# Substitutions in a minibinder against an HxlR family regulator

The target was an HxlR family transcriptional regulator from Actinomycetes, possibly a single domain of it. Its site was a mostly helical, largely nonpolar surface, with a short loop and several charged side chains.

Target sequence: MSPVIQVPVTRADRDTCDVSGVLSRVGEKWSVLILALLAERPYGFNELDRAVEGLSRRILTRTLRLLEADGLIEREVTETPARVEYRITGLGRSLLPLVLAIGRWAVEHAGEIAAAQARFTDAGRASHEG

Starting minibinder, 73 residues: DDDDDDDDDDSPFTRLIRFALAVAAIEYARENGASPREVAAALELLDSMSPRELRRAARDHRKFFRAIFRRNA

Backbone model:
């Protein structure tokens, strides 16, 4: 019996079914910031922590782990001195400009999108005859 | 009464606008030489902004970032 698209177990499954996991990552602003920093040069964890003082270490750790899991950055361990450095991969470097372009598009059209949503919501309320 | 702006979850549209402004902040900083610390502060500010504030900032995002990165002077 070949399994056919099996166990899409939950809503979380559909979010990670294909490229949606990567898109979720790069749709998070801290992920984009970290990618942009690493595109300029490698950083150690403490360097990133100091550079982005508003980001908690917990969020930084999670962001780095998720980006590494998606192949967008890589972690490099050095031993003299013992430290961890992060650097952007070729994959991450190819994705970053696309993410920035999408953000630029969204900000340029935010007003149009808001207006359309308002009209749709008004129409939806009118059709909800409750 | 309620802090309507802070329902901890953003609507999908609010999340899009916050993300879009964050990307715009990053691009503005790269074009104008803002430090990583300044960009991170801007992103933190975006986290605290209500949907109404976000829409207002998005109307003229370059003016908004000029003010918060102090590029007027």
């Amino acid at each position: 019996m070949s399994p056919v698209i099996q166990v899409p177990v939950t809503r979380a499954d559909r979010d990670t079914c294909d490229v949606s996991g990567v898109l979720s990552r790069v749709g998070e602003k801290w992920s984009v910031l970290i990618l942009a920093l690493l595109a300029e040069r490698p950083y150690g964890f403490n360097e990133l922590d100091r550079a982005v003082e508003g980001l908690s270490r917990r969020i930084l750790t999670r962001t780095l782990r998720l980006l590494e899991a998606d192949g967008l950055i890589e972690r490099e361990v050095t031993e003299t001195p013992a430290r961890v450095e992060y650097r952007i991969t070729g994959l991450g470097r190819s994705l970053l400009p696309l993410v920035l372009a999408i953000g630029r598009w969204a900000v340029e059209h935010a007003g149009e999108i808001a207006a359309a949503q308002a009209r749709f919501t008004d129409a939806g309320r009118a059709s909800h005859e409750g | 009464d309620d802090d309507d702006d802070d329902d901890d979850d953003d609507s999908p549209f609010t999340r899009l606008i916050r993300f879009a402004l964050a990307v715009a902040a990053i691009e503005y900083a790269r074009e104008n030489g803002a430090s990583p610390r300044e960009v991170a502060a801007a992103l933190e500010l975006l986290d605290s902004m209500s949907p109404r504030e976000l829409r207002r900032a998005a109307r003229d995002h370059r003016k908004f970032f000029r003010a918060i990165f102090r590029r007027n002077a």

Every structure and outcome below was computed, and none was tested at the bench.

In the starting model, binder helix 1 ran from target Ile113 and Ala114, past Gly103, to Val32 and Leu33. Binder helix 2 covered target Trp30 and the loop around Glu53. Each mutant was built on the best design so far and compared with it.

## Both helices and the target loop

The first mutant combined R37K and A40V, and it came out ahead of the start in the prediction. On binder helix 2, Lys37 kept arginine's salt bridge to target Glu53 and added a backbone hydrogen bond with Ala51. Binder Val40 still touched target Trp30 and Val52 but also reached Gly54 and Leu55, probably filling space that alanine had left empty. Both substitutions were carried forward.

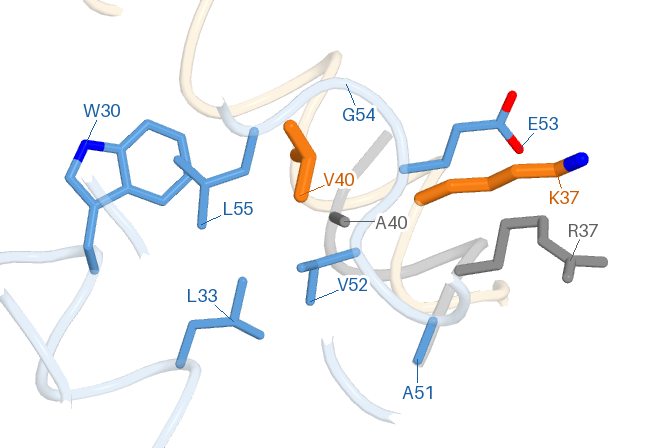
A40V and R37K near target Trp30 and Ala51 through Leu55, with old side chains gray, new ones orange and target residues blue. In every panel, a dashed line is a polar contact in that particular model; the description keeps to bonds found in a majority of the models.

With A20M and E27A on helix 1, predicted affinity fell sharply. Binder Ala27 could not keep glutamate's salt bridge to target Arg104, and binder Met20 held target Ala106 but lost Val107. The binder's Phe13, Leu16 and Ile17 also shed contacts, suggesting that methionine propped that end of the helix away from the surface.

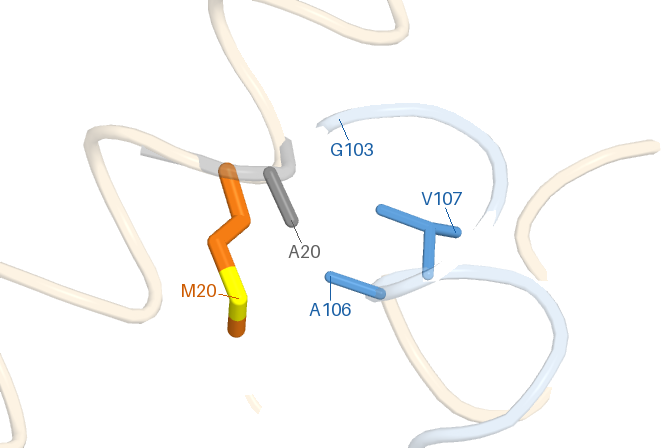
A20M beside target Gly103, Ala106 and Val107.

The helix 2 pair P36R and L43K was far inferior by the score. Binder Pro36 had rested against target Leu37 and Ala51, and binder Leu43 against target Lys29 and Trp30. The mutant could not be placed reliably, so a penalty for putting charges in these packed positions was only an inference.

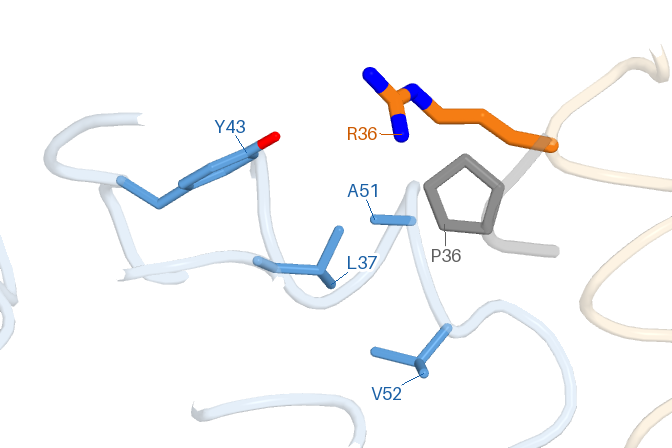
P36R with target Leu37, Tyr43, Ala51 and Val52.

## Along helix 1

F19W came with the reversion K37R, and computed binding went up strongly. Binder Trp19 kept phenylalanine's contacts with target Val26, Gly27 and Val99, gave up Val32, and reached Ile102 and Gly103. It also hydrogen bonded to the backbone of target Val26, something an indole NH can do and a phenyl ring cannot. Binder Arg37 made the same contacts as lysine, so tryptophan was the likelier cause, though it was not tested alone. This became the best design so far.

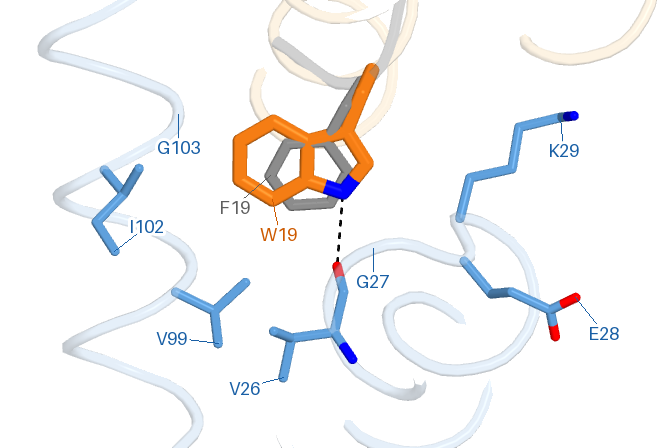
F19W among target Val26, Gly27, Val99, Ile102 and Gly103.

L16F with A24V left predicted affinity about level, and neither was kept. Binder Phe16 met target Ala106 just as leucine had. Binder Val24 settled against target Gly103 and Val107, where alanine had only grazed the latter, but binder Ala20 lost target Ala106, perhaps cancelling any gain.

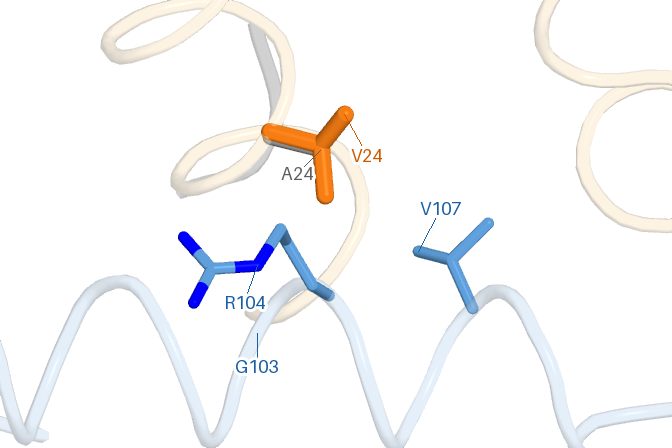
A24V next to target Gly103, Arg104 and Val107.

The mutant carrying I26L and E27F came out far behind in the prediction. Binder Ile26 had sat against target Val32 and Leu33, while binder Glu27 had paired with target Arg104. No dependable bound structure emerged, but phenylalanine could not have formed that salt bridge, a loss shared with the E27A mutant.

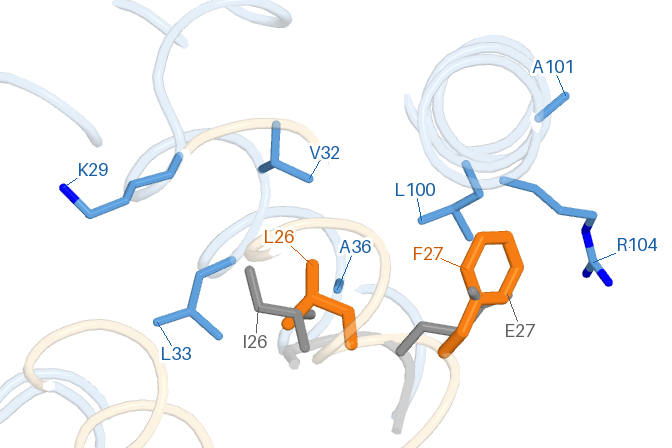
I26L and E27F with target Val32, Leu33, Leu100 and Arg104.

When L16W was combined with W19A, computed binding went down. Binder Trp16 extended beyond target Ala106 to Ala110 and Ile113. Binder Ala19, however, only brushed target Gly27, having lost the indole's packing and hydrogen bond. A large ring one turn away apparently could not make up for that.

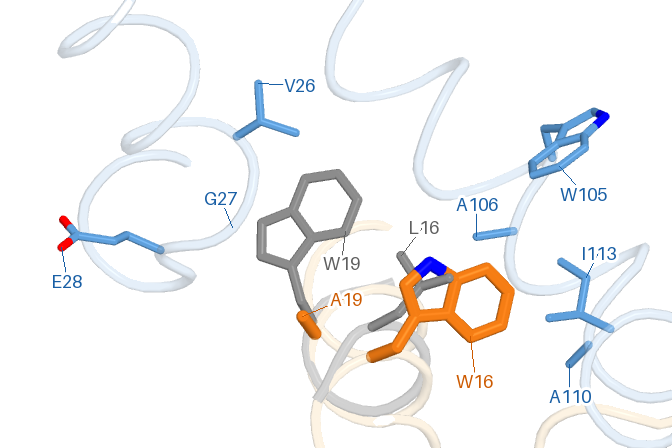
W19A and L16W near target Val26, Gly27, Ala106, Ala110 and Ile113.

F13L plus A24V was about equal by the score and was set aside. Binder Leu13 lost target Ala110 but retained Ile113, Ala114 and Gln117, while binder Val24 leaned on target Arg104 and Val107. An aromatic ring therefore seemed optional at position 13.

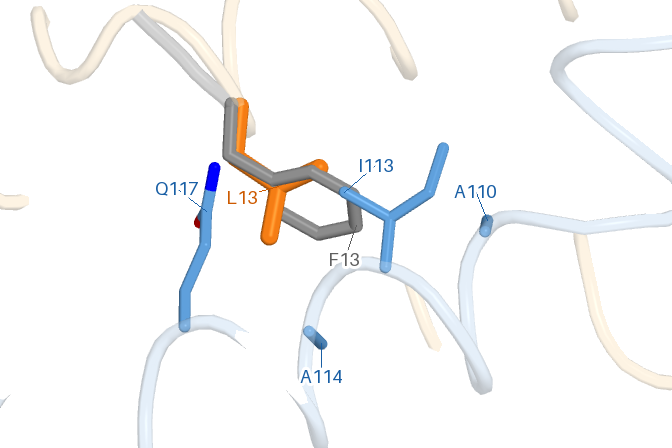
F13L against target Ala110, Ile113, Ala114 and Gln117.

## The middle of the site and its edges

D2M and V39T made no real difference to computed binding and were not retained. Binder position 2, in the acidic tail, had no lasting target contact in either form. On binder helix 2, Thr39 touched target Leu33 as valine had, consistent with their similar branched shapes.

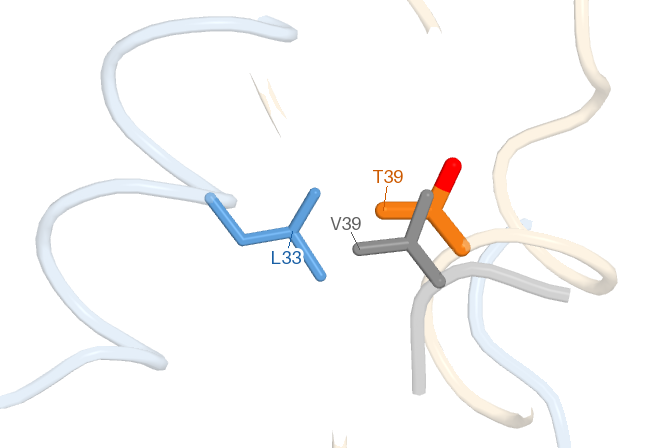
V39T beside target Leu33.

Predicted affinity fell with F13Y and R30V, at opposite ends of helix 1. Binder Tyr13 traded packing against target Ala110 for a hydrogen bond to its backbone. Binder Val30 hardly reached target Glu40, with which arginine had formed a salt bridge. Losing that charge pair was a plausible cost, although tyrosine may have contributed.

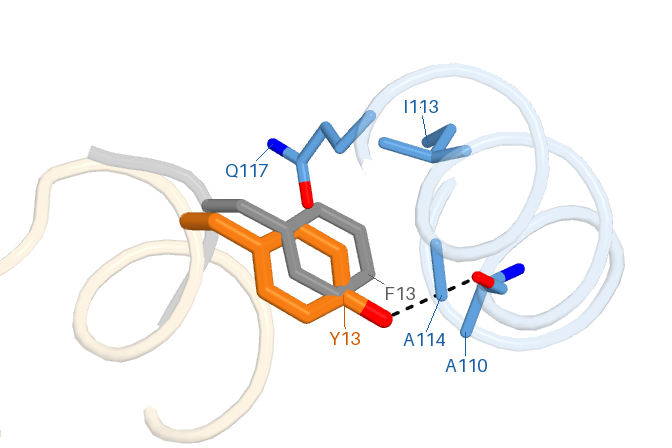
F13Y with target Ala110, Ile113, Ala114 and Gln117.

V23I with E44Q finished roughly even in the prediction, leaving the best design so far unchanged. Binder Ile23 added target Val99 to valine's contacts. Binder Gln44 lay against target Trp30 and hydrogen bonded to the Gly54 backbone, both of which glutamate had only skimmed. Contacts lost by binder Leu16, Trp19 and Ala20 may have offset these gains.

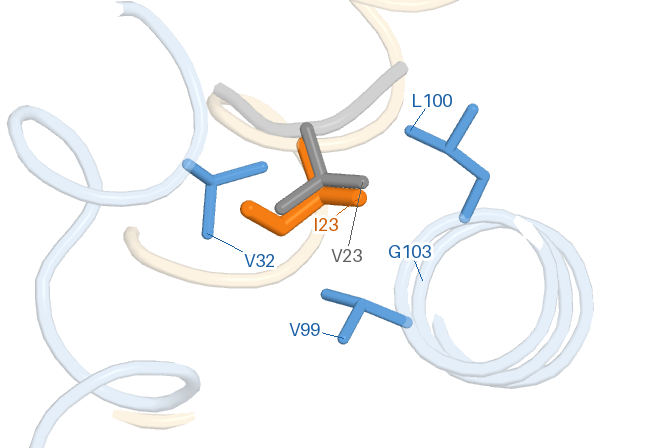
V23I among target Val32, Val99, Leu100 and Gly103.

The D5N and I17K mutant was inferior by the score. Binder position 5, in the tail, made no stable contact before or after. Binder Lys17 gave up isoleucine's hold on target Ala110, and binder Phe13 lost target Ala110, Ile113 and Ala114. Replacing a nonpolar side chain with a charge probably loosened this end of helix 1.

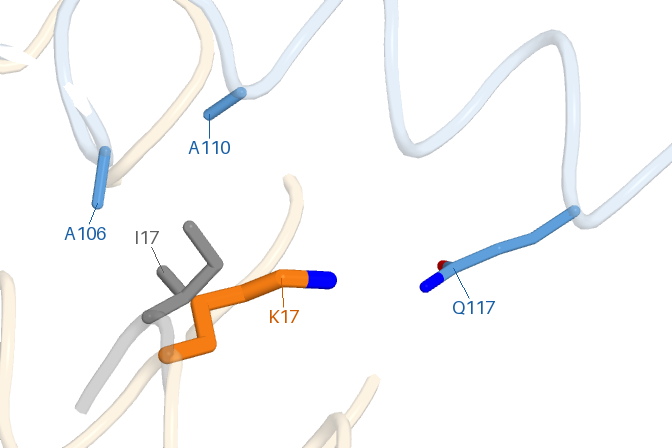
I17K near target Ala106, Ala110 and Gln117.

Computed binding went down for A20V with E44W. Binder Trp44 engaged more than glutamate had, covering target Trp30, Gly54 and Leu55 and hydrogen bonding to the Glu53 backbone. Yet binder Val20 lost target Gly103, and binder Phe13 came away from most of its patch. As with methionine, extra bulk at position 20 seemed to disturb helix 1.

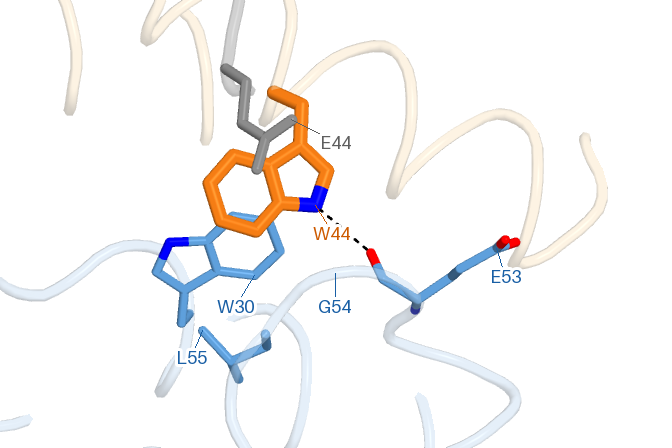
E44W beside target Trp30, Glu53, Gly54 and Leu55.

Pairing A20M with I26V made predicted affinity fall steeply. Binder Val26 preserved isoleucine's contacts with target Val32 and Leu33. Binder Met20 exchanged target Gly103 for Val107, and binder Phe13, Leu16 and Ile17 again lost contacts. The repeated pattern pointed to crowding at position 20, which faced a shallow surface of glycine and alanine.

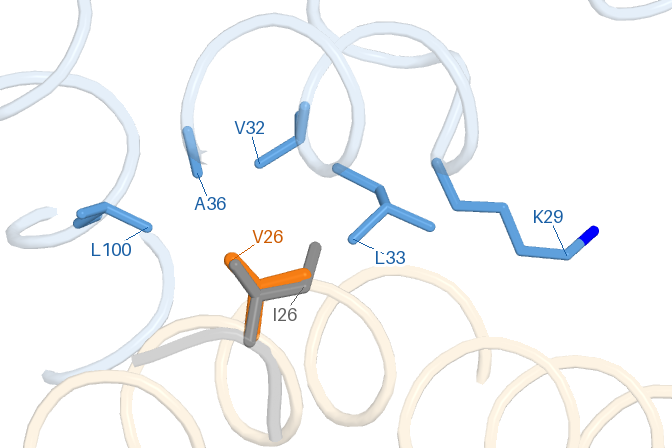
I26V with target Lys29, Val32, Leu33, Ala36 and Leu100.

## Around target Val107 and Trp30

D5S together with L21Q came out behind in the prediction. Binder position 5 still had no steady partner. On helix 1, binder Leu21 had packed against target Val107, whereas glutamine scarcely met it, so a weakened hydrophobic contact was the likely explanation.

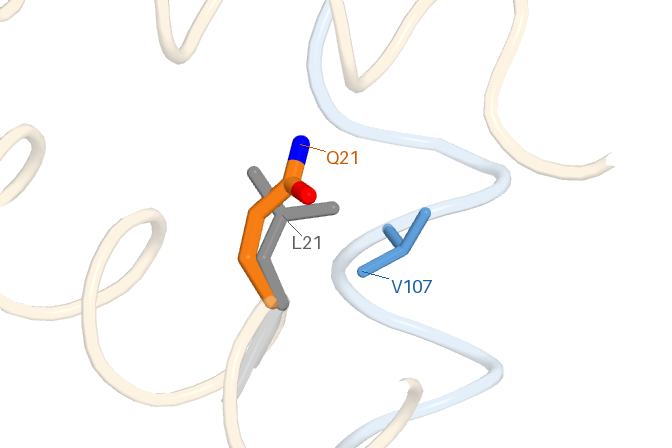
L21Q beside target Val107.

V40F and H61Y gave a mutant that was inferior by the score. Binder Phe40 added target Leu55 to valine's contacts, and Tyr61, on binder helix 4, kept target Val107 while gaining a hydrogen bond to Glu108. Binder Arg37, though, lost its backbone hydrogen bond with target Ala51. The larger ring at position 40 may have shifted helix 2, but the contacts did not clearly explain the result.

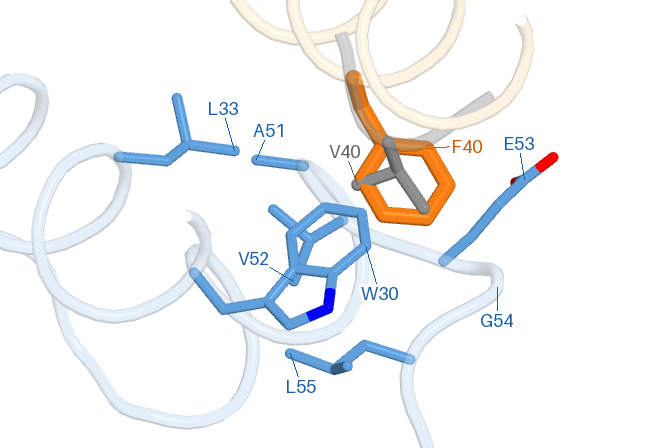
V40F among target Trp30, Ala51, Val52, Gly54 and Leu55.

With R37K and L43K, computed binding went down a long way. Binder Lys37 lost the salt bridge to target Glu53. Binder Lys43 touched target Trp30 and Leu33 but replaced leucine's packing against Lys29 with a hydrogen bond to its backbone, and binder Ala22 also lost that lysine. Since Lys37 had been tolerated earlier, a new positive charge beside target Lys29 was the stronger suspect.

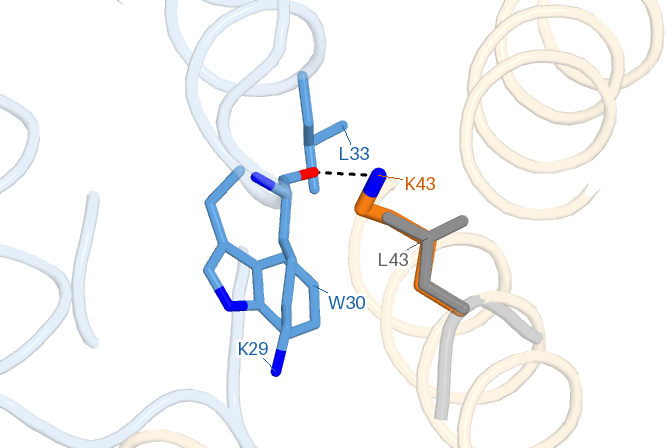
L43K next to target Lys29, Trp30 and Leu33.

## The whole interface

The best design overall came from the fourth mutant and was far superior to the start by the score, with a confidently modelled interface. It carried F19W and A40V, position 37 having returned to arginine.

Final sequence: DDDDDDDDDDSPFTRLIRWALAVAAIEYARENGASPREVVAALELLDSMSPRELRRAARDHRKFFRAIFRRNA

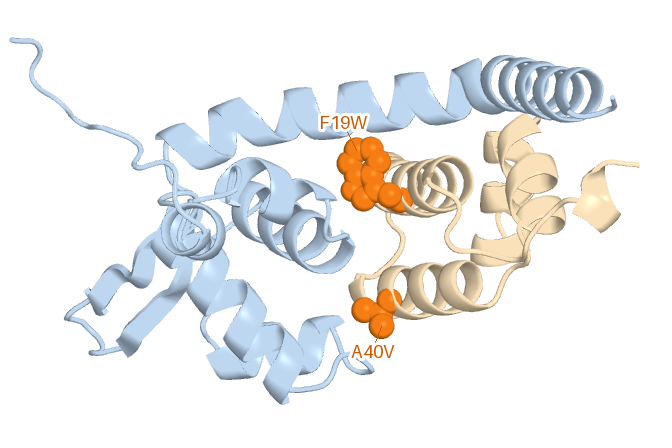
The final complex, with the target pale blue, the binder pale orange and the F19W and A40V side chains as orange spheres.

Substitutions were always tried in pairs, so preferences at single positions remained inferences. On binder helix 1, the predictions favored tryptophan at 19, combining broad packing with a hydrogen bond to the backbone of target Val26. They also favored a small alanine at 20 and nonpolar side chains at 13, 17 and 21, with binder Val23 and Ile26 covering target Val32. On binder helix 2, they favored medium-sized hydrophobic residues, valine at 40 and leucine at 43, against target Trp30. Around this core, binder Glu27, Arg30, Arg37 and Asp47 paired with target Arg104, Glu40, Glu53 and Lys29 respectively, although position 47 was never varied.

The predictions disfavored mutants that enlarged binder position 20, shrank 19, put lysine at 17 or 43, made 21 polar, or removed the salt bridges at 27 or 30. Extra contacts from large aromatics at 16, 44 or 61 brought no net predicted gain when existing contacts were lost alongside them.